The starting design is an antibody Fv modelled against an HTH hxlR-type domain-containing protein from Actinomycetes.

Target sequence: MDVRQHIAGISQKMLSQYLKSLVRYGLVERLVEPTVPPQVTYSLTPLGQSLAQQLCALLGWFSANTSALEAARQRYDGADSLDR

Starting design: VH: QVQLQESGPGLVKPSETLSLTCTVSGGSIKLILVYWGWIRQPPGKGLEWIGSIYSFAPASYNPSLKSRVTISVDTSKNQFSLKMNSMTAADTAVYYCARFAIPIDDDDPDVTADNANYWGQGTLVTVSS VL: QSALTQPPSVSGAPGQRVAISCTGSSANIGYGEGVHWYQQLPRTAPKLLIYGNSNRPSGVPDRFSGSQSGTSASLVITGLQPEDEADYFCQSYDGSLSREVFGTGTKVTVL

Modelled complex:
Amino acid sequence: MDVRQHIAGISQKMLSQYLKSLVRYGLVERLVEPTVPPQVTYSLTPLGQSLAQQLCALLGWFSANTSALEAARQRYDGADSLDR
Amino acid sequence: QVQLQESGPGLVKPSETLSLTCTVSGGSIKLILVYWGWIRQPPGKGLEWIGSIYSFAPASYNPSLKSRVTISVDTSKNQFSLKMNSMTAADTAVYYCARFAIPIDDDDPDVTADNANYWGQGTLVTVSS
Amino acid sequence: QSALTQPPSVSGAPGQRVAISCTGSSANIGYGEGVHWYQQLPRTAPKLLIYGNSNRPSGVPDRFSGSQSGTSASLVITGLQPEDEADYFCQSYDGSLSREVFGTGTKVTVL
């Protein structure tokens, strides 16, 4: 649900490594501002924004269908106990 | 320097909808390691989180307010907004917009990330007939 | 609504040291996203004093310092000045509730 909740188990070092990969694939832009000391910021590229929209839609589908998915899994698991 | 400024009406009639906008300057709303929030403070009382949003994701809301609150982002205007339906006298408060950072250490030792939080000046909203 | 616990008030004479505690849980302060401290004068916006436990923004005097240990945090004011008389509160993200939580606030009085 909340982006921070989804990344809660990730250290700052691991997050930095994932950001490097996203920058490498052109999904995130890393910009160094010429301040003292220099400051870094990260933003989505147009390609990254397009991917984020697709991922949000997919996660929305799972959220909207959680009850149906759980009901189907429970029916399957109940039927599976009979097929021994 | 990042600055946030609330704008909207200071007076709202009971049962009407509050609409506030926060304008972000000196920084981009499209950043991915920050989220944008609305907080309120009734006169003489503590701070209450209303909700927050990443520019690329749906908002998160205080459960006690969720049924009547909407937060959205307009990246083309570098703004985010709050709508709160069915206002009552209990909703009279100073409303703040804010930016909250997700902390990160960059691998380059010569640069720093902007891990600071920034708040707007606040706008008093009075609900009165 | 969970709040971080702070003493309601502390006081000190000019030049003295005061400390303000902020007590939470493993779900918020112990979660590790950093504790932030604010100074709030009457009818004004909160002013950031400390972010990420111990970092001081530009323009904040070095007599303000912060620390975090376990599920608690502390704001220390040394060399207390009359203009430091204000309300102070802490803030942390709560990973269990997926929301920001704020301290109950501490009024600092300069004697």
């Amino acid at each position: 649900m909340d982006v921070r909740q989804h990344i809660a188990g990730i250290s700052q070092k691991m997050l930095s490594q994932y950001l490097k990969s996203l920058v490498r694939y052109g999904l995130v832009e890393r910009l160094v501002e010429p301040t003292v000391p220099p400051q870094v910021t990260y933003s989505l590229t147009p390609l990254g924004q397009s991917l984020a929209q697709q991922l949000c839609a997919l996660l929305g589908w799972f959220s909207a269908n959680t009850s149906a998915l759980e009901a189907a899994r429970q029916r399957y698991d109940g039927a599976d106990s009979l097929d021994r | 320097q990042v600055q946030l400024q609330e704008s909207g009406p200071g007076l709202v009639k009971p049962s009407e909808t509050l609409s506030l906008t926060c304008t972000v300057s000196g920084g981009s709303i499209k950043l991915i390691l920050v989220y944008w929030g609305w907080i309120r403070q009734p006169p003489g009382k503590g701070l209450e989180w209303i909700g927050s949003i990443y520019s690329f994701a749906p908002a998160s809301y205080n459960p006690s307010l969720k049924s009547r609150v909407t937060i959205s982002v307009d990246t083309s205007k570098n703004q985010f907004s709050l709508k709160m339906n069915s206002m009552t006298a209990a909703d009279t408060a100073v409303y703040y917009c804010a930016r909250f950072a997700i902390p990160i250490d960059d691998d380059d030792p010569d640069v720093t990330a902007d891990n600071a939080n920034y708040w707007g000046q606040g706008t008093l909203v009075t609900v009165s007939s | 609504q969970s709040a971080l616990t702070q003493p309601p008030s502390v006081s000190g004479a000019p030049g003295q040291r005061v400390a303000i505690s902020c007590t939470g849980s493993s779900a918020n302060i112990g979660y590790g996203e950093g504790v932030h401290w604010y100074q709030q004068l009457p009818r004004t916006a909160p002013k950031l004093l400390i972010y990420g436990n111990s970092n001081r923004p530009s323009g904040v005097p070095d007599r303000f310092s912060g620390s975090q240990s376990g599920t608690s945090a502390s704001l220390v004011i040394t060399g207390l000045q009359p203009e430091d008389e204000a309300d102070y509160f802490c803030q942390s993200y709560d990973g269990s509730l997926s929301r920001e939580v704020f301290g109950t606030g501490t009024k600092v009085t300069v004697l």

Numbering is sequential along each chain, and residues without a heavy-chain or light-chain label belong to the target. Heavy-chain I32 and T112 lie along a target strand and its adjoining loop, making backbone hydrogen bonds to Y42 and to P38 and V40, respectively. Heavy-chain D106 forms a salt bridge with R30, and heavy-chain D107 with K20. Near the target's N-terminus, heavy-chain Y35 and light-chain E33, Y93 and E100 gather around R4. All structures and binding effects here are computed estimates that only experiments could confirm.

With heavy-chain D106M and light-chain E33W, predicted binding comes out about equal to that of the parent, the best design so far. The methionine still touches V40 but cannot keep the R30 salt bridge or Y42 hydrogen bond, and the tryptophan leaves R4 for A8. New contacts, including heavy-chain T112 against P37, may offset these losses. Neither mutation is kept.

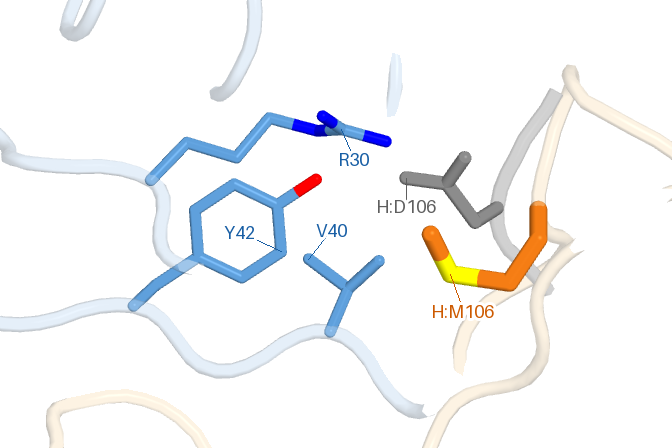
Heavy-chain D106M is shown with R30, V40 and Y42, the old side chain in gray, the new in orange and target residues in blue. Dashes in these pictures mark polar contacts in a single prediction; the description keeps to bonds found in a majority of the models.

Once light-chain E33L and S98G are in place, the antibody is predicted to bind about as before. Leucine rests against R4 without pairing with its charge, and glycine largely lets go of D2 and Q5. These polar contacts appear dispensable here, but the parent stays.

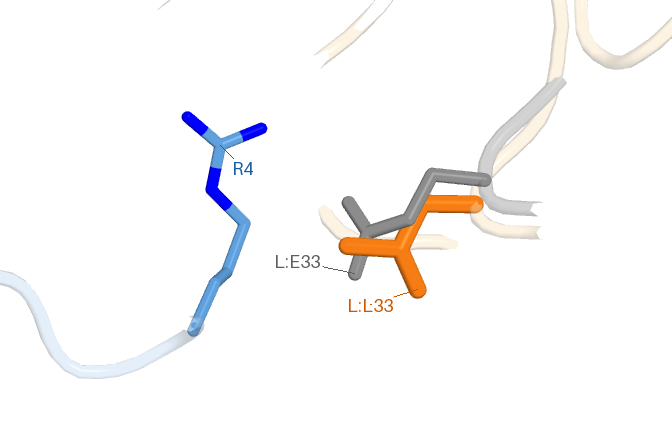
Light-chain E33L is shown beside target R4.

The variant bearing heavy-chain Y54F and I102L is predicted to engage the target more tightly than the parent does. Phenylalanine keeps V3 and also reaches R4, while leucine maintains the contact with I7. Shedding a hydroxyl may suit the nonpolar surface around V3, though the two effects cannot be separated. This variant becomes the parent.

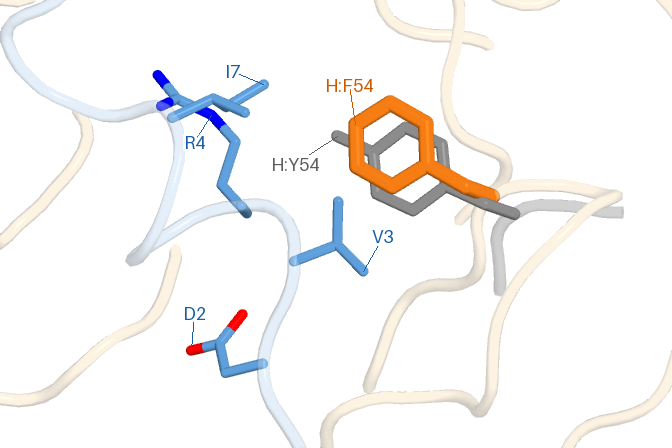
Heavy-chain Y54F is shown with target D2, V3, R4 and I7.

With heavy-chain Y35W and D110S, computed binding comes out far weaker. Tryptophan still lies against R4 but loses the tyrosine's hydrogen bond, while the serine, like the aspartate, only grazes P38. Heavy-chain L33 and F56 also slip off Y42 and V3, so the larger ring may disturb its surroundings. Both mutations are dropped.

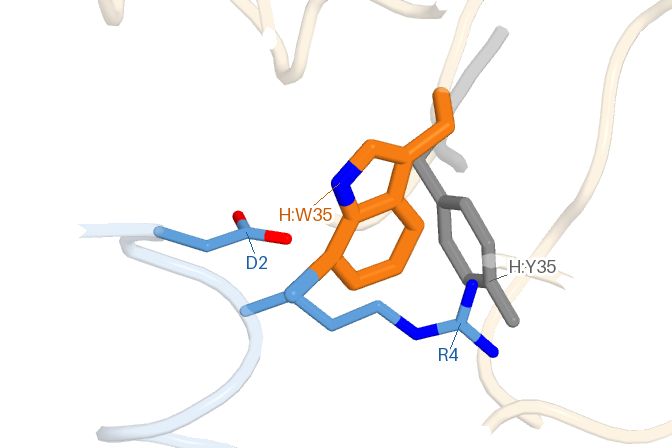
Heavy-chain Y35W is shown with target D2 and R4.

Once heavy-chain L33Y and light-chain Y93S are introduced, modelled binding is about unchanged. The new tyrosine holds Y42 and adds T41, whereas the serine falls away from R4, which also loses its polar bonds to heavy-chain Y35 and light-chain E33. Gains along the strand may balance losses around R4. The parent is retained.

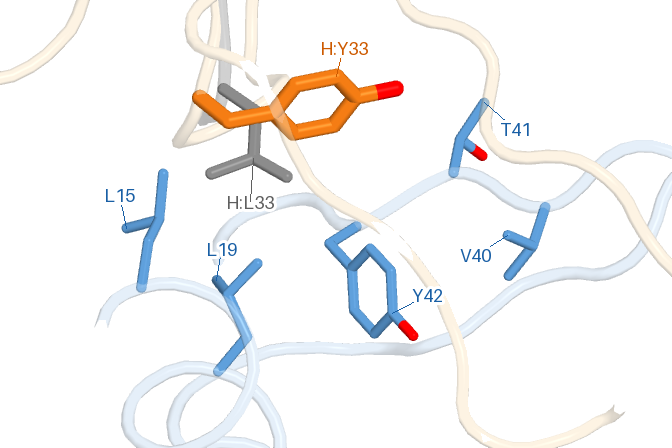
Heavy-chain L33Y is shown with target L15, L19, V40, T41 and Y42.

The variant bearing heavy-chain I32M and V111F is predicted to engage the target far less tightly. In the parent, the isoleucine nestles among V28, Y42, S43 and L44, and the valine against V32, P38 and V40. Longer or bulkier side chains may not fit, but the variant cannot be placed reliably, so its contacts offer no explanation. It is discarded.

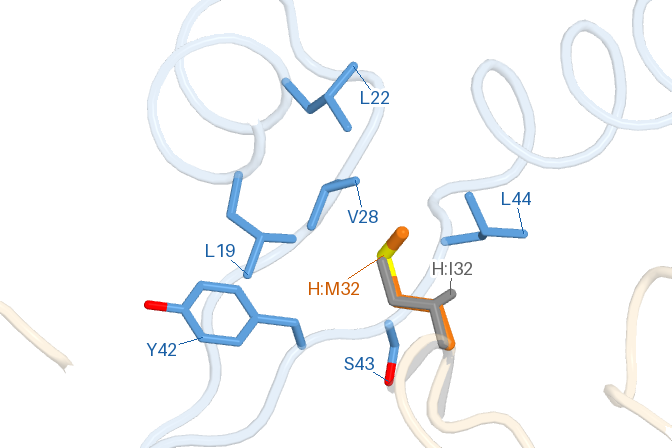
Heavy-chain I32M is shown with target L19, L22, V28, Y42, S43 and L44.

With heavy-chain K30L and T112V, predicted binding comes out stronger. Where lysine hardly met the target, leucine lies against L44 and Q49 and makes a backbone hydrogen bond to L44. Valine preserves the threonine's backbone bonds and adds nonpolar contact with P37. Together they plausibly secure both ends of the target strand, and both are carried forward.

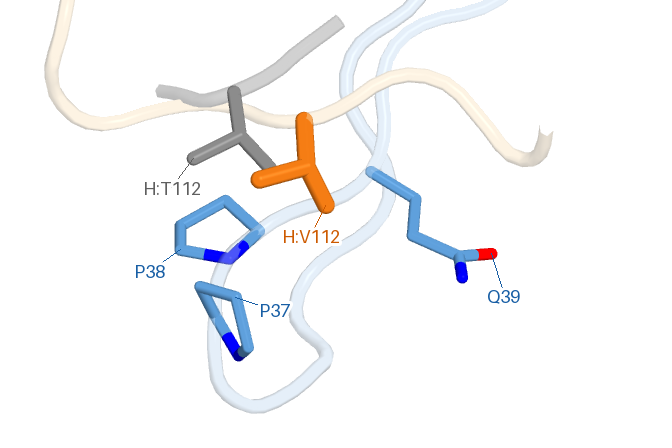
Heavy-chain T112V is shown with target P37, P38 and Q39.

Once heavy-chain D110N and V112I are made, the antibody is expected to bind much as before. Asparagine remains at the fringe of P37 and P38. Isoleucine keeps the valine's contacts and extends to Q39, with no evident net benefit, so the parent stands.

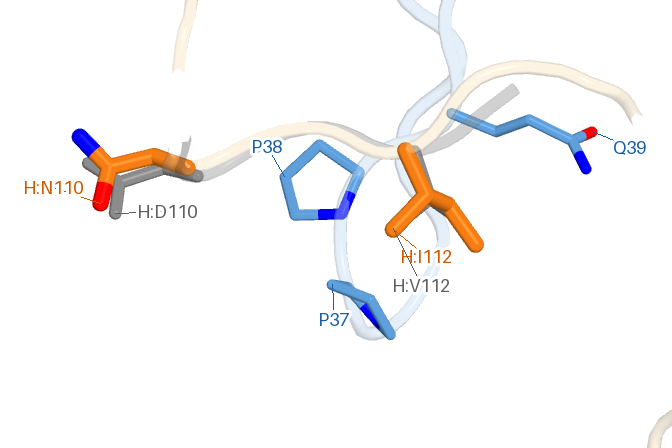
Heavy-chain V112I and D110N are shown with target P37, P38 and Q39.

The variant bearing heavy-chain F54M and D110E is predicted to engage the target less tightly. Methionine touches V3 but no longer R4, and heavy-chain Y35 shifts its hydrogen bond to the R4 backbone. Since the glutamate stays peripheral, losing the aromatic ring seems the likelier cause. Neither mutation is kept.

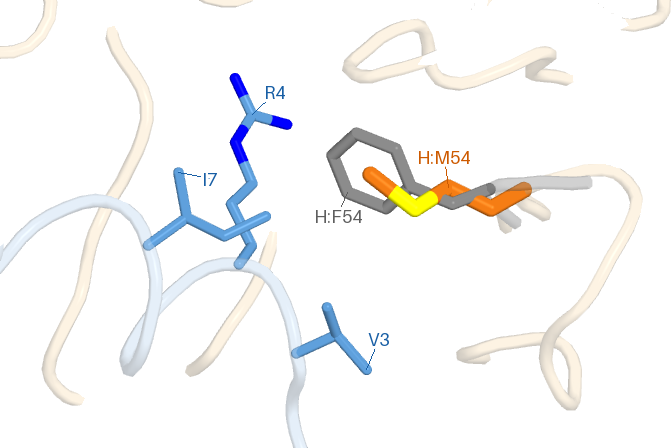
Heavy-chain F54M is shown with target V3, R4 and I7.

With light-chain Y31S and G95L, modelled binding comes out stronger. Serine gives up the tyrosine's contact with A8, and leucine simply retains the glycine's backbone hydrogen bond to Q5. The benefit may be indirect: heavy-chain F54 now reaches I7 and light-chain Y93 engages Q5, although light-chain E100 loses its salt bridge to R4. This variant becomes the parent.

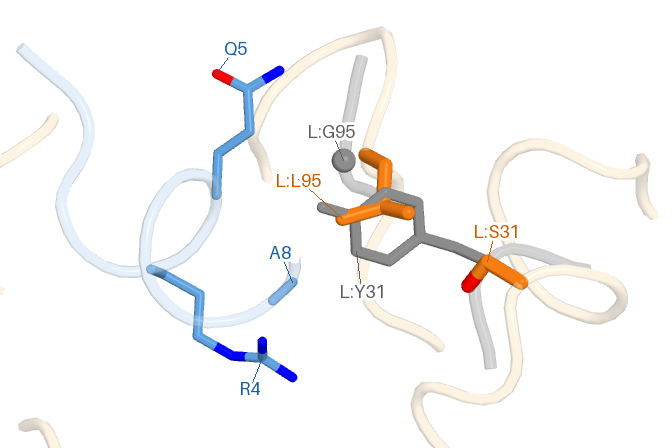
Light-chain G95L and Y31S are shown with target R4, Q5 and A8.

Once heavy-chain D107H and D114R are in place, the antibody is predicted to bind far more loosely. In the parent, heavy-chain D107 bonds to S16 and pairs with K20, while heavy-chain D114 only brushes Q39. Removing negative charge opposite a lysine could be costly, but the variant's structure is too uncertain to confirm this. The parent stays.

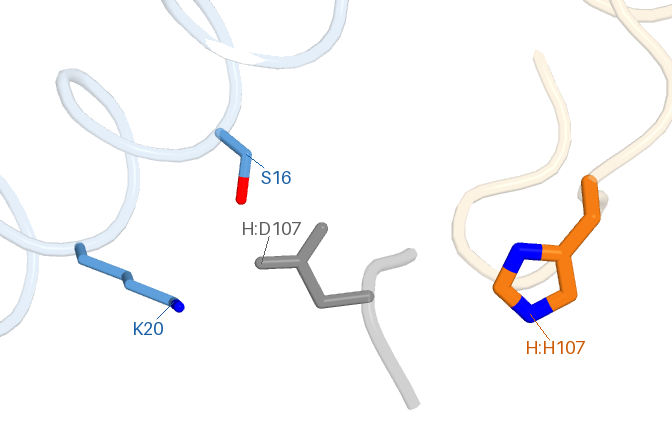
Heavy-chain D107H is shown with target S16 and K20, with the variant laid onto the parent's pose.

The variant bearing heavy-chain S60V and V111A is computed to engage the target less tightly. The new valine gains a contact with D2, but alanine keeps only P38 and no longer reaches V40. That shortfall may contribute, as may the loss of the contacts of heavy-chain F54 with I7 and light-chain Y93 with Q5. Both mutations are dropped.

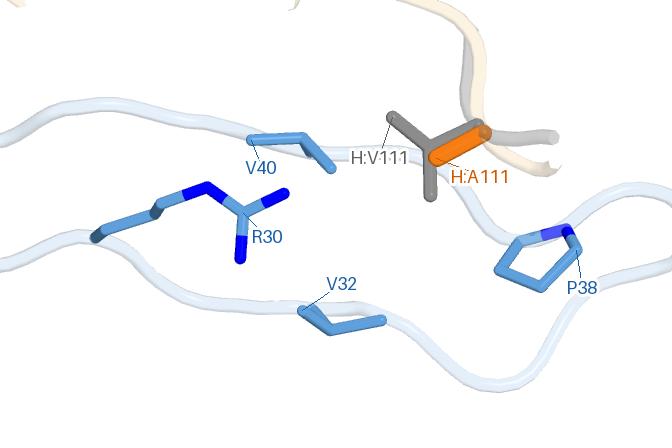
Heavy-chain V111A is shown with target R30, V32, P38 and V40.

With heavy-chain L33I and light-chain S98P, predicted binding comes out far weaker. Isoleucine, which branches closer to the backbone, keeps L19 but loses Y42. Proline touches Q5 without the serine's hydrogen bond and leaves D2. Earlier variants tolerated tyrosine and glycine at these respective positions, so added backbone constraint may be the problem. The parent is retained.

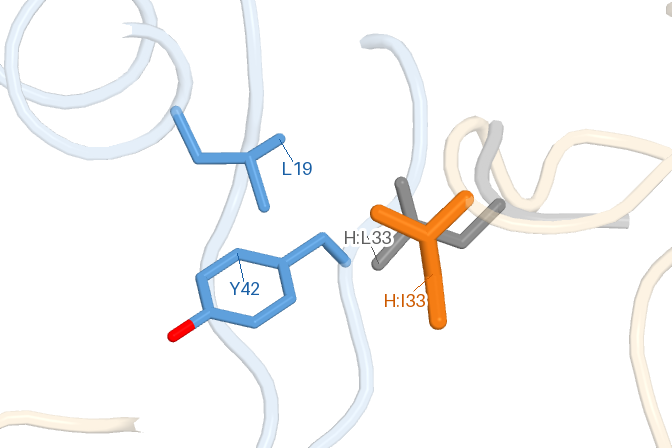
Heavy-chain L33I is shown with target L19 and Y42.

Once heavy-chain D106A and V111W are introduced, the antibody is predicted to bind far more loosely. Alanine abandons R30, V40 and Y42, tryptophan sits at L19 and Y42 instead of P38 and V40, and heavy-chain D107 loses K20. Because the earlier methionine variant tolerated losing the R30 salt bridge, loop displacement by tryptophan is a plausible cause, though alanine may contribute. Neither is kept.

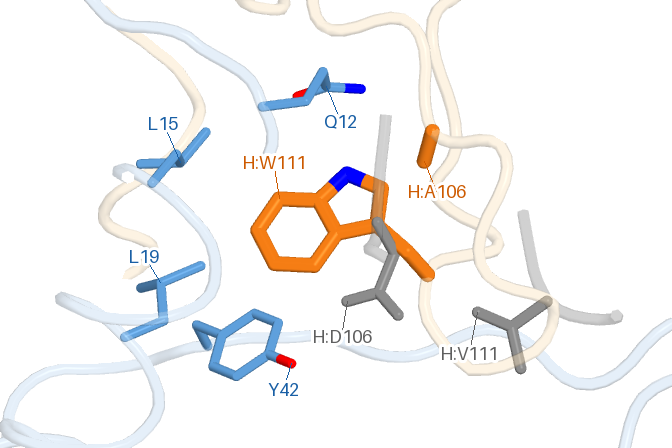
Heavy-chain V111W and D106A are shown with target Q12, L15, L19 and Y42, with the parent laid onto the variant's pose.

The variant bearing heavy-chain S60Y and light-chain E33I is predicted to engage the target less tightly. Tyrosine reaches D2 and R4 from a previously marginal position, while isoleucine exchanges the R4 salt bridge for contact with A8. Other replacements of that glutamate were tolerated in an earlier parent, so crowding by tyrosine is possible, but the contacts do not settle it. The parent stands.

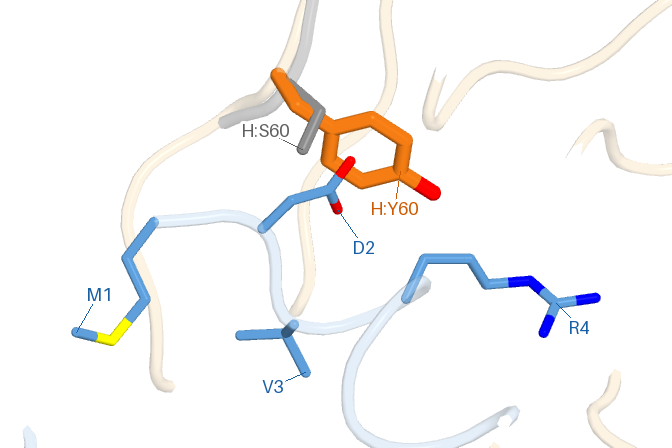
Heavy-chain S60Y is shown with target M1, D2, V3 and R4.

The best design overall carries heavy-chain K30L, Y54F, I102L and T112V with light-chain Y31S and G95L, and is predicted to bind far more strongly than the start.

Final design: VH: QVQLQESGPGLVKPSETLSLTCTVSGGSILLILVYWGWIRQPPGKGLEWIGSIFSFAPASYNPSLKSRVTISVDTSKNQFSLKMNSMTAADTAVYYCARFALPIDDDDPDVVADNANYWGQGTLVTVSS VL: QSALTQPPSVSGAPGQRVAISCTGSSANIGSGEGVHWYQQLPRTAPKLLIYGNSNRPSGVPDRFSGSQSGTSASLVITGLQPEDEADYFCQSYDLSLSREVFGTGTKVTVL

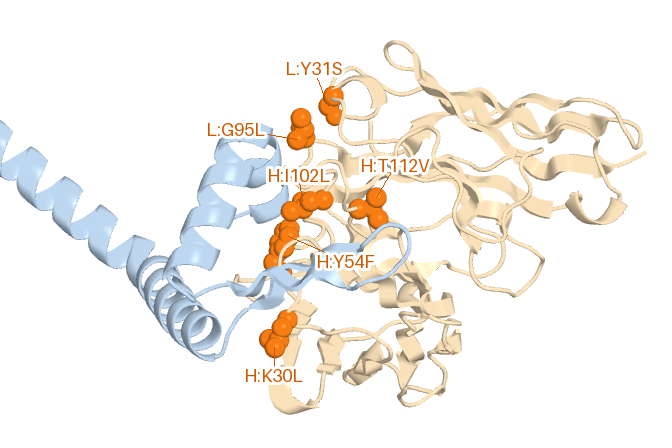
The whole final complex is shown with the target pale blue, the antibody pale orange and side chains that differ from the start as orange spheres.

Since the mutations came in pairs, preferences at single positions are inferences. Along the target from P37 to L44, the predictions favor backbone hydrogen bonds supported by moderately sized aliphatic side chains: heavy-chain L30, I32, L33, V111 and V112. Around V3, R4 and I7, they favor aromatic heavy-chain Y35 and F54 with nonpolar heavy-chain L102, accompanied by a small light-chain S31 and light-chain L95. Opposite K20, they favor keeping acidic heavy-chain D107, whereas individual salt bridges to R4 and R30 appear more negotiable.

The predictions argue against enlarging or shrinking heavy-chain V111, lengthening heavy-chain I32, removing the ring of heavy-chain F54, or adding bulk at heavy-chain positions 35 and 60. They also disfavor combining isoleucine at heavy-chain position 33 with proline at light-chain position 98.